The binder, an antibody Fv, covered a mostly helical surface near the N terminus of its target, a DUF397 domain-containing protein. This surface mixed acidic and hydrophobic side chains and extended onto neighbouring strand and loop residues.

Target sequence: MNKNDLDPAWLEEQLARAEWQTASSGGTNCVEVAFLDSAIVAIRDSKNQHKPPHIFDDAEYDAFVDGIMRGKLRRA

Starting binder: VH: EVKLVESGGGLVKPGGSLKLSCAASGFTFSDNIMSWVRQTADKRLEWVASIFDKGFKSYSGSVKGRFTISRDIARNILYLQMSSLRSEDTAMYYCARRRIIRAHEVHWGQGTLVTVSS VL: DVVVTQTPLSLPVSLGDQASISCRSSEVSTSWLRDLFYEWYLQKPGQSPKLLIYKLSNRVPGVPDRFSGSGSGTDFTLKISRVEAEDLGVYYCFDLSPSSRKFGGGTKLEIK

Here is the predicted structure of the unmutated complex.
């Protein structure tokens, strides 16, 4: 799927209604994730919400999460 | 092949009602934004209403409260119910399709003429 | 109340000329998608409008590269580098943003 070819009016509507989630409970976390319709995942910096979020499909997001669960992407 | 065929246009008196239909084929409504756009005799184009993939509806200020967009997903038909018609509603009414994931896939039908005249 | 102003209303050209058509939206969108809502359509006689340019500057597949879209903020422009007979008709700009959904008034491109 070419996620870069999304209709901008549809995406604007989706982002306006997005429910942003974070892994942190402490209130200082900067990474937020929203699960949109059509298997689209949005990721943003919670402290820079004026910037466009990054858009991925669910396969890309699942691969990222699966990699983390297997111990990948850890800092040295 | 994407095909959009409008019908239901005709002559109607001011204050009257009319229901337009758009028979669609070659795609499913759930992957698309469907719209009505009208063209007046002076060739101006005006967006009338849209219904999004999940059923959210939006209307131009000029028709809000008088027109209702709807669809029958199983039969693949888009509707425009028009009430309290005015002479300024006289136009060619086009059904339009906008694909969500390939934003360049935009298709218009050939239109159905609505004339509001006493 | 957004108004999209399109100029010129009539554009007589000779074949091979460059043509330029401009639109201006009366309001600046606060969305970070702002420039991606701009589109251009061509309506040839007896036909419904067809999309030429979407998301400000992207050509629909099959549209010749002599068509280009550009702009920023409230201003956006369509250029045709070498007008051909098949390019004649009425051009419309469109602001697709949810707060607007307004067409420009149209520009008739015709042979002088």
């Amino acid at each position: 799927m070419n996620k870069n070819d999304l209709d901008p009016a549809w995406l604007e509507e989706q982002l306006a209604r997005a429910e942003w989630q974070t892994a942190s409970s402490g209130g200082t976390n900067c990474v937020e994730v929203a699960f949109l319709d059509s298997a689209i995942v949005a990721i943003r910096d919670s402290k820079n919400q004026h910037k466009p979020p990054h858009i991925f499909d669910d396969a890309e997001y699942d691969a990222f999460v699966d990699g983390i669960m297997r111990g990948k992407l850890r800092r040295a | 092949e994407v095909k959009l065929v409008e019908s239901g246009g005709g002559l109607v008196k001011p204050g009257g009602s009319l229901k337009l239909s758009c028979a669609a084929s070659g795609f499913t409504f759930s992957d698309n934004i469907m719209s009505w756009v009208r063209q007046t005799a002076d060739k101006r184009l005006e967006w009338v209403a849209s219904i999004f993939d999940k059923g959210f509806k939006s209307y131009s200020g000029s028709v809000k409260g008088r027109f209702t967009i709807s669809r029958d997903i199983a039969r693949n038909i888009l509707y425009l119910q028009m009430s309290s018609l005015r002479s300024e509603d006289t136009a060619m009414y086009y059904c339009a399709r906008r694909r969500i994931i390939r934003a360049h896939e935009v298709h218009w039908g050939q239109g159905t003429l609505v004339t509001v005249s006493s | 109340d957004v108004v999209v102003t399109q100029t010129p209303l009539s554009l007589p050209v000779s074949l091979g000329d460059q043509a330029s058509i401009s639109c201006r939206s009366s309001e600046v969108s606060t969305s970070w998608l702002r420039d991606l809502f701009y589109e251009w359509y061509l309506q040839k006689p007896g036909q419904s409008p067809k999309l030429l340019i979407y998301k400000l500057s992207n050509r629909v597949p099959g549209v010749p590269d002599r068509f280009s879209g550009s702009g920023s903020g409230t201003d956006f422009t369509l250029k045709i580098s070498r007008v051909e007979a098949e390019d004649l008709g009425v051009y419309y700009c469109f602001d697709l943003s949810p707060s607007s959904r307004k067409f420009g008034g149209g520009t008739k491109l015709e042979i002088k």

All structures and effects on binding were computed, not measured. Binder residues carry HC (heavy chain) or LC (light chain), and residues without a prefix are the target's. Numbering runs sequentially along each chain and follows no antibody scheme. Each mutant was made from the parent, the best design up to that point.

## Mutant 1

The edits were LC Ser31→Gln + LC Phe37→Arg. The serine had hydrogen-bonded to Glu12, and the phenylalanine had rested against Pro8 and Glu12. In the model, the pair appeared to leave the binder far worse at binding, and it was dropped. No reliable bound structure emerged, so neither edit could be singled out.

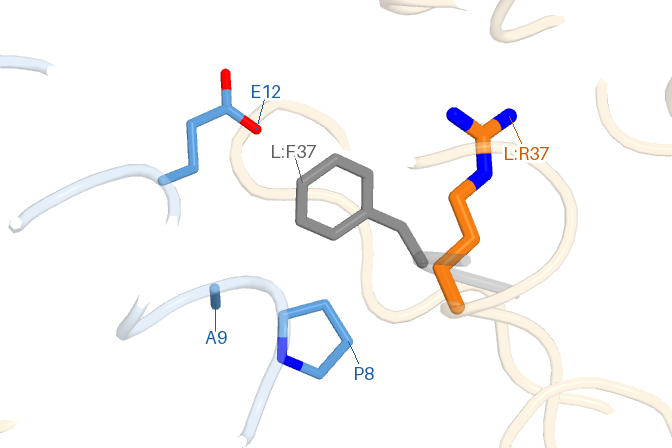
LC Phe37→Arg near Pro8, Ala9 and Glu12, with the old side chain gray, the new one orange and target residues blue. In every panel, a dashed line is a polar contact in that particular model; some don't hold up in repeat predictions, and the text doesn't count them.

## Mutant 2

In LC Leu33→Tyr + LC Tyr54→His, the leucine had covered Pro8, Leu11 and Glu12, while the framework tyrosine had hydrogen-bonded to Asp5. Predicted affinity roughly matched that of the parent, which stayed. LC Tyr33 lay against Leu11 and Leu15, LC His54 had no stable partner, and LC Trp32 gained contacts with His50 and Lys51. Gains and losses may have cancelled.

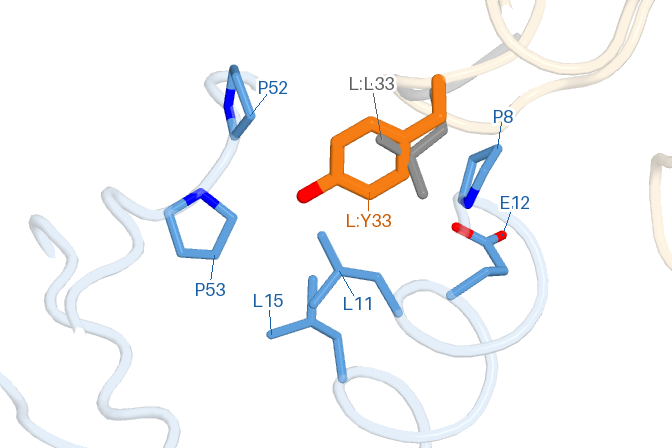
LC Leu33→Tyr with Pro8, Leu11, Glu12 and Leu15.

## Mutant 3

HC Ile101→Leu + LC Leu96→Phe changed an isoleucine touching Met1 and a leucine touching Pro8 and Ala9. I judged the pair about neutral for predicted binding, and the parent stood. HC Leu101 only grazed Asn2, Asp5, Leu6 and Ser38, while LC Phe96 kept Ala9 alone. Both positions remained hydrophobic, which may explain the tolerance.

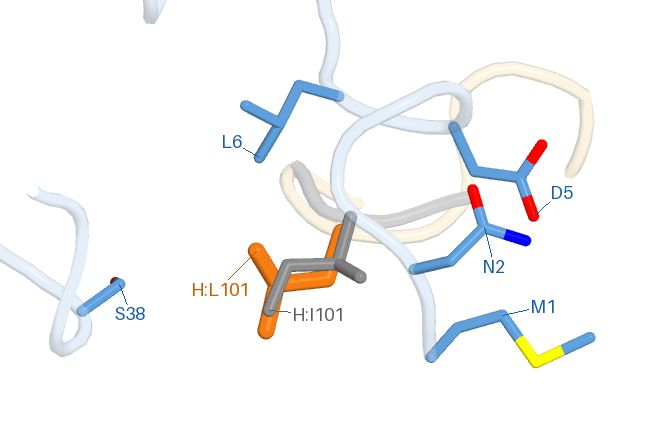
HC Ile101→Leu with Met1, Asn2, Asp5, Leu6 and Ser38.

## Mutant 4

HC Arg99→Glu + LC Ser31→Pro replaced an arginine that brushed Asp7 and the serine bonded to Glu12. Set against the parent, the mutant's computed binding was judged worse, and it was discarded. HC Glu99 still brushed Asp7, while LC Pro31 made no lasting contact. Proline lacks serine's hydroxyl, and glutamate brought negative charge near an acid, so either edit could have contributed.

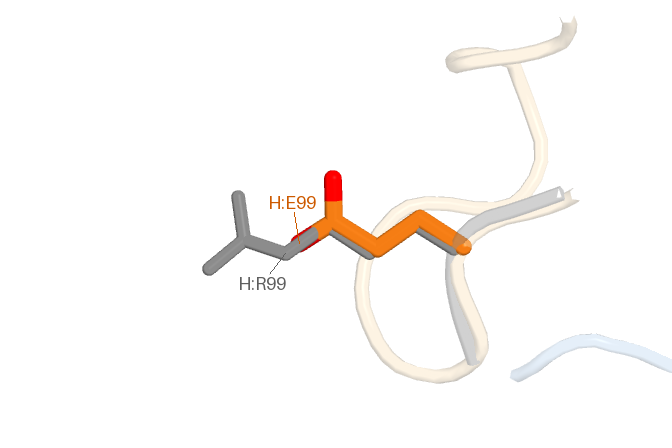
HC Arg99→Glu, with no target residue near enough to be drawn.

## Mutant 5

HC Phe52→Leu + HC Phe56→Ala removed two CDR-H2 rings, the first from Trp10 and Glu13, the second from Glu13 and Arg17. The takeaway was that modelled binding held about steady, leaving the parent in place. HC Leu52 kept only Glu13, and HC Ala56 lost touch with the target. Neither ring seemed essential, although new LC contacts with Ala9 may have compensated.

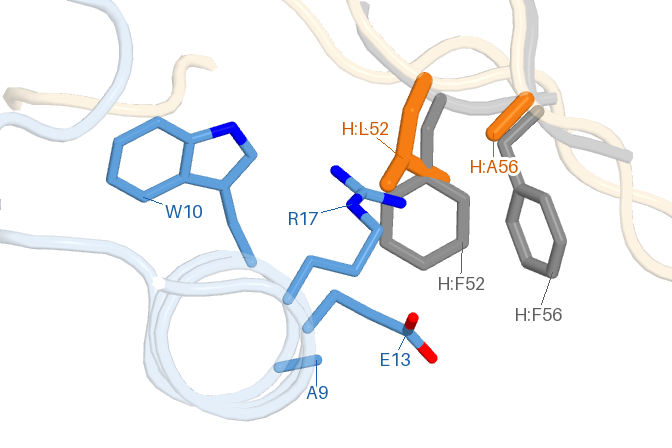
HC Phe52→Leu + HC Phe56→Ala with Ala9, Trp10, Glu13 and Arg17.

## Mutant 6

Next came HC Asp53→Ala + LC Leu96→Phe. The aspartate had hydrogen-bonded to Trp10 while sitting near the like-charged Asp37, and the leucine had touched Pro8 and Ala9. Introduced together, the edits impaired predicted binding and were not kept. The complex was too uncertain to read contacts from. Since LC Phe96 had been tolerated in mutant 3, suspicion fell on the loss of the aspartate.

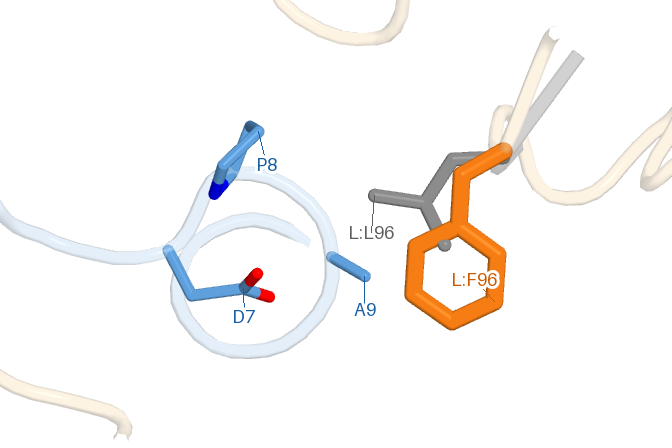
LC Leu96→Phe with Asp7, Pro8 and Ala9.

## Mutant 7

HC Arg98→Leu + HC Ile101→Phe altered CDR-H3, where the arginine had formed a salt bridge with Asp7 and the isoleucine had touched Met1. The modelled binder appeared far worse at binding, so the parent remained. The mutant could not be placed on the target with confidence. Removing a positive partner for Asp7 was a plausible cause, as was the added bulk of phenylalanine.

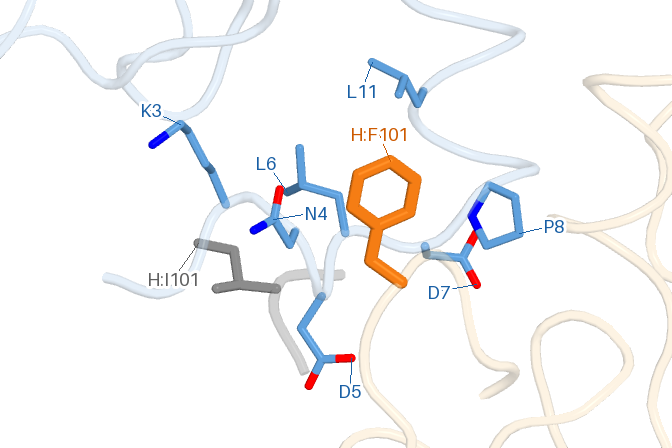
HC Ile101→Phe, laid onto the parent's pose, with target residues Lys3 through Pro8 and Leu11.

## Mutant 8

In HC Phe52→Tyr + HC Ile101→Leu, the old ring had lain against Trp10 and Glu13, and the isoleucine against Met1. Predicted affinity increased, and this mutant became the parent. HC Tyr52 kept both partners, and HC Leu101 skimmed Asp5, Leu6 and Ser38. Elsewhere, LC Trp32 gained Leu11, and LC Pro98 gained Ala9 and Glu13. The edited sites explained little, though the light chain may have settled more closely.

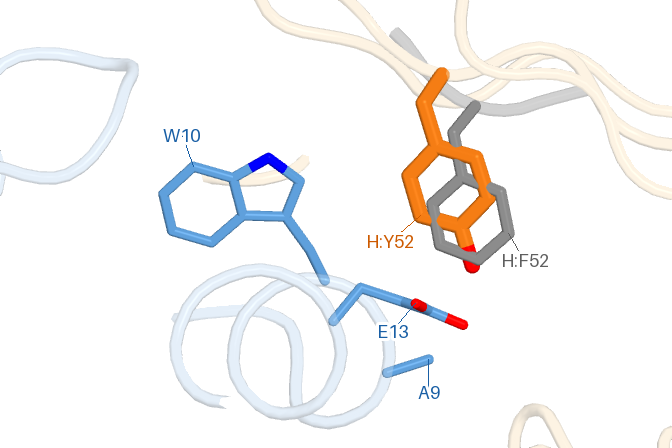
HC Phe52→Tyr with Ala9, Trp10 and Glu13.

## Mutant 9

The edits were HC Ile100→Val + LC Lys55→Gln. The isoleucine had touched Trp10 and shared a backbone hydrogen bond with Asp7. The lysine had touched Pro8 and bonded to the backbones of Asn4 and Leu6. I called the pair roughly neutral for computed binding, and it was not carried forward. These hydrogen bonds all survived, though some packing was lost. Glutamine's amide probably sufficed as a donor in place of lysine.

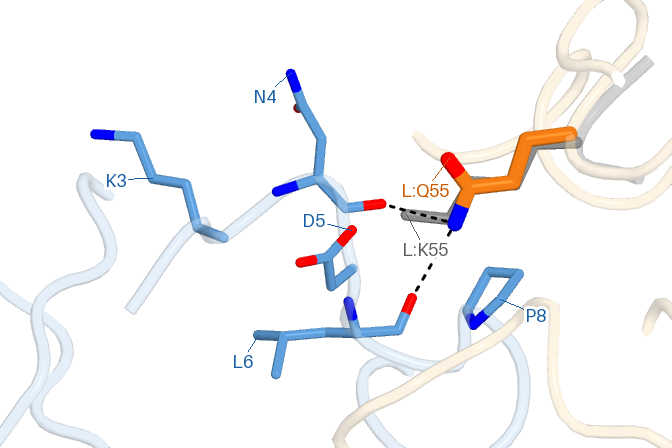
LC Lys55→Gln with Asn4, Asp5, Leu6 and Pro8.

## Mutant 10

LC Trp32→Val + LC Leu96→Arg replaced a tryptophan spanning Leu11, Leu15, Pro52 and Pro53, and the leucine on Pro8 and Ala9. Compared with the parent, predicted binding was judged better, and both edits were adopted. LC Val32 sat against His50, Lys51 and Pro52, while LC Arg96 formed a salt bridge with Asp7. That charge pair was the likelier source of the gain, although it was not tested alone.

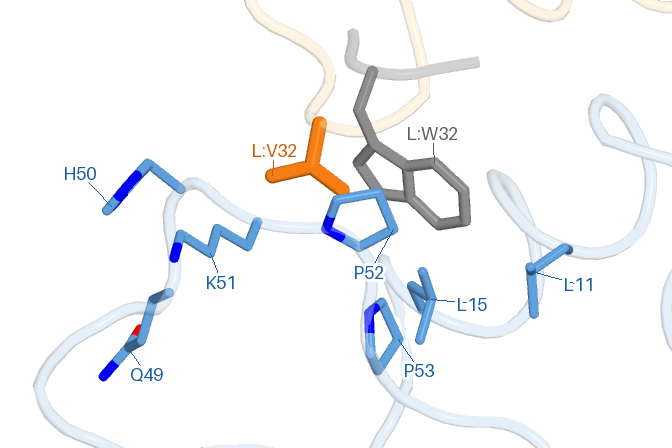
LC Trp32→Val with Leu11, Leu15 and Gln49 through Pro53.

## Mutant 11

HC Gly55→Asp + LC Val32→Trp changed a glycine with no lasting contact and the valine on His50, Lys51 and Pro52. The upshot was improved binding in the model, and a new parent. The restored tryptophan covered Leu11, Pro52 and Pro53. HC Asp55 found no stable partner, but HC Lys54 gained a salt bridge with Asp37, and HC Asp31 bonded to Ser38, while HC Asp53 lost its bond to Trp10. The large ring bridging helix and loop may have helped, as may a shift in CDR-H2.

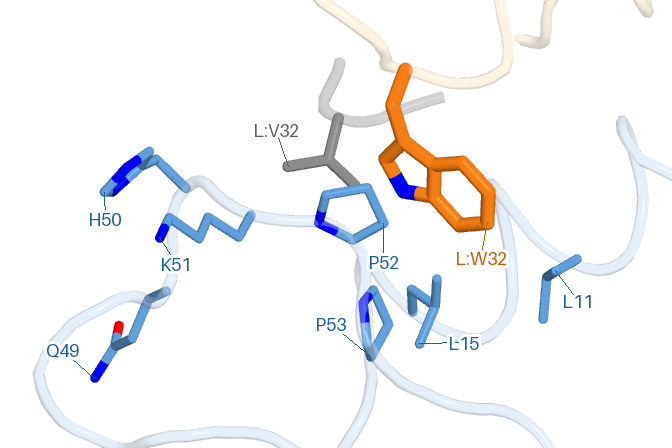
LC Val32→Trp with Leu11, Leu15 and Gln49 through Pro53.

## Mutant 12

In HC Leu101→Val + LC Phe37→Tyr, the leucine had grazed Asp5, Leu6, Ser38 and Ile40, and the phenylalanine had covered Pro8, Ala9 and Glu12. Placed in this binder, the edits weakened predicted binding and were dropped. HC Val101 touched Met1, and LC Tyr37 hydrogen-bonded to Glu12 and the Pro8 backbone. The HC bonds to Ser38 and Asp37 disappeared, perhaps outweighing the new ones.

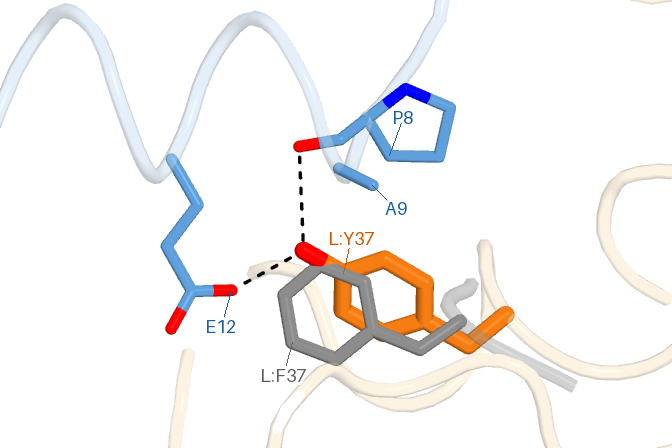
LC Phe37→Tyr with Pro8, Ala9 and Glu12.

## Mutant 13

LC Thr30→Glu + LC Arg96→Phe replaced a threonine without stable contacts and the arginine that paired with Asp7 and touched Ala9. In the model, this appeared to leave binding far worse, and the parent was retained. LC Phe96 kept Ala9 but could not form the salt bridge, and LC Glu30 had no partner. The lost bridge was the simplest explanation, though extra negative charge may also have been unfavorable against this acidic target.

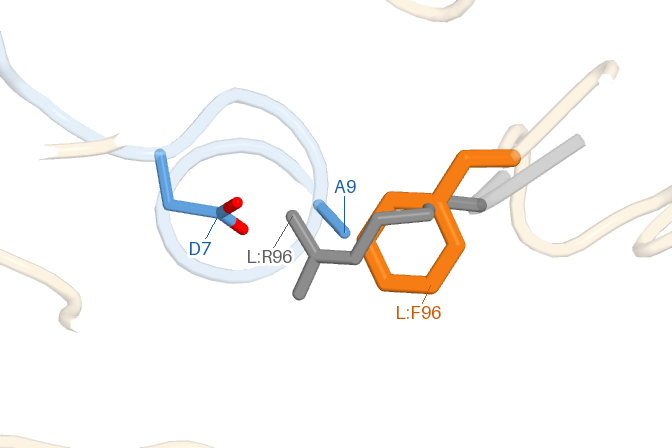
LC Arg96→Phe with Asp7 and Ala9.

## Mutant 14

HC Tyr52→Val + LC Leu36→Gly shortened side chains that had rested on Trp10 and Pro8, respectively. Computed affinity rose relative to the parent, and both edits were carried forward. The new residues only brushed those partners. HC Asp53, however, now lay against Trp10 and hydrogen-bonded to Trp10 and Gln14, while HC Lys54 lost Asp37. Removing bulk may have let the aspartate approach the helix, though the two edits were not separated.

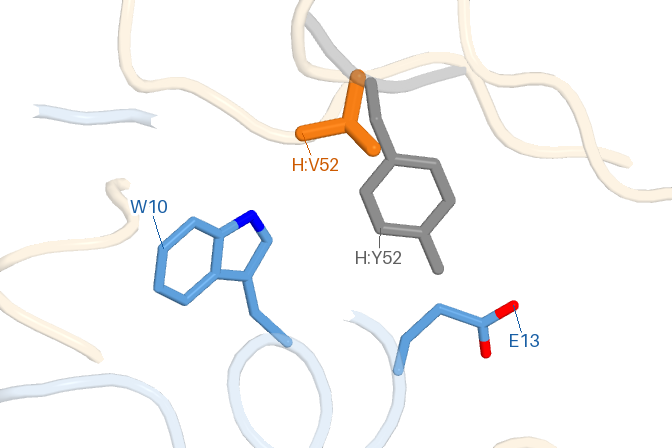
HC Tyr52→Val with Trp10 and Glu13.

## Mutant 15

The edits were HC Asp53→Ser + LC Leu33→Tyr. The aspartate had bonded to Trp10 and Gln14 and formed a salt bridge with Arg17, and the leucine had covered Pro8, Leu11 and Glu12. I counted the pair a loser for predicted binding, so the parent stayed. HC Ser53 held no contact, and LC Tyr33 traded Pro8 for Leu15. As that tyrosine had been tolerated in mutant 2, the missing polar network was the likelier cause.

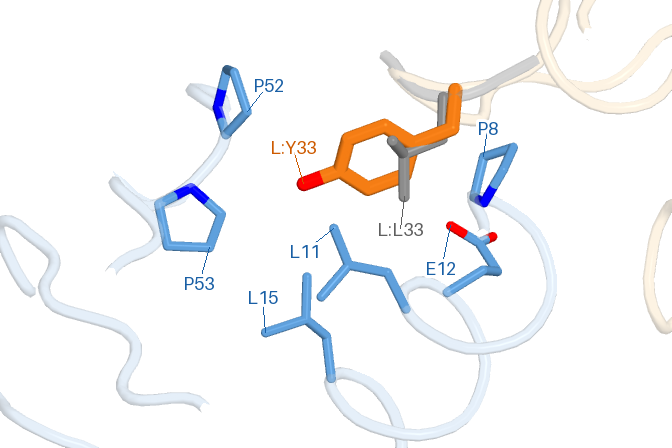
LC Leu33→Tyr with Pro8, Leu11, Glu12 and Leu15.

## Mutant 16

HC Leu101→Phe + LC Trp32→Lys changed the leucine skimming Asp5, Leu6 and Ile40, and the tryptophan on Leu11, Pro52 and Pro53. Weighed against the parent, modelled binding came out worse, and neither edit was kept. HC Phe101 pressed against Met1, Leu6, Ser38 and Ile40. LC Lys32 touched His50 and Pro52 and bonded to the His50 backbone, while LC Leu33 lost Pro8. Poorer light-chain coverage of the helix, or crowding by the phenylalanine, may have been responsible.

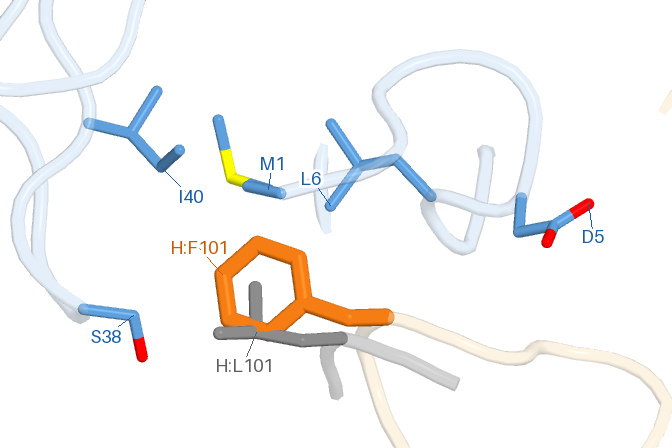
HC Leu101→Phe with Met1, Asp5, Leu6, Ser38 and Ile40.

## Mutant 17

In HC Ile100→Ala + LC Ser31→Glu, the isoleucine had touched Trp10 and bonded through its backbone to Asp7, and the serine had bonded to Glu12. The takeaway was that predicted binding deteriorated, and the parent stood. HC Ala100 kept both contacts, but LC Glu31 had none, and HC Asp53 lost Trp10 and Gln14. Repulsion from Glu12 or thinner support for Trp10 could have contributed.

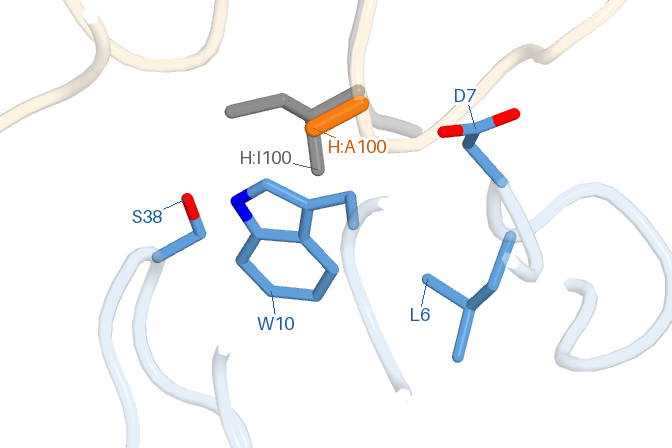
HC Ile100→Ala with Leu6, Asp7, Trp10 and Ser38.

## Final design

Mutant 14 was the best overall, with a confidently modelled interface and far better predicted binding than the start. Its net edits were HC Phe52→Val + HC Gly55→Asp + HC Ile101→Leu + LC Leu36→Gly + LC Leu96→Arg.

Final binder: VH: EVKLVESGGGLVKPGGSLKLSCAASGFTFSDNIMSWVRQTADKRLEWVASIVDKDFKSYSGSVKGRFTISRDIARNILYLQMSSLRSEDTAMYYCARRRILRAHEVHWGQGTLVTVSS VL: DVVVTQTPLSLPVSLGDQASISCRSSEVSTSWLRDGFYEWYLQKPGQSPKLLIYKLSNRVPGVPDRFSGSGSGTDFTLKISRVEAEDLGVYYCFDRSPSSRKFGGGTKLEIK

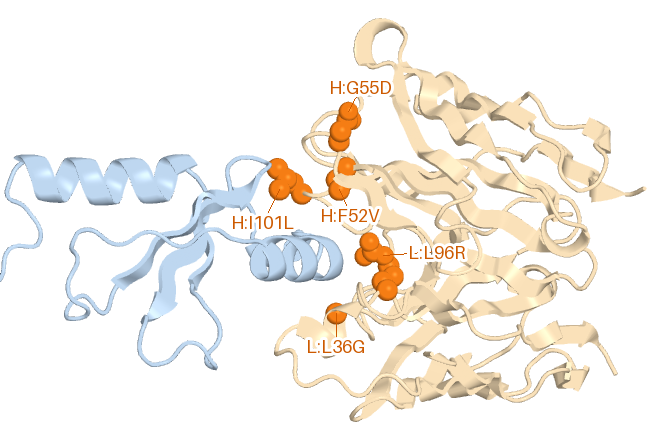
The final complex, with the target pale blue, the binder pale orange and side chains that differ from the start as orange spheres.

## What the predictions favored

Because every edit came paired, these preferences remained inferences. The predictions favored positive charge beside Asp7, supplied by LC Arg96 and HC Arg98. Both mutants that exchanged one of these for a hydrophobic residue fared far worse. Alongside them, CDR-H3 held Asp5 and Asp7 through backbone hydrogen bonds.

Along the helix, the favored polar partners were a small hydrogen-bond donor for Glu12, LC Ser31, and a carboxylate for Trp10, Gln14 and Arg17, HC Asp53. Every mutant replacing either lost predicted affinity. Hydrophobic side chains covered the rest: HC Ile33 and HC Ile100 on Trp10, LC Leu33 and LC Phe37 around Pro8, and LC Trp32 between Leu11 and the Pro52–Pro53 loop. Aromatic rings appeared dispensable at HC positions 52 and 56.

The predictions argued against new acids near Asp7 or Glu12 and, more tentatively, against phenylalanine at HC position 101. They also gave no reason to add contacts for their own sake, since mutants with extra hydrogen bonds or packing at one site could still fall behind when established contacts were lost elsewhere.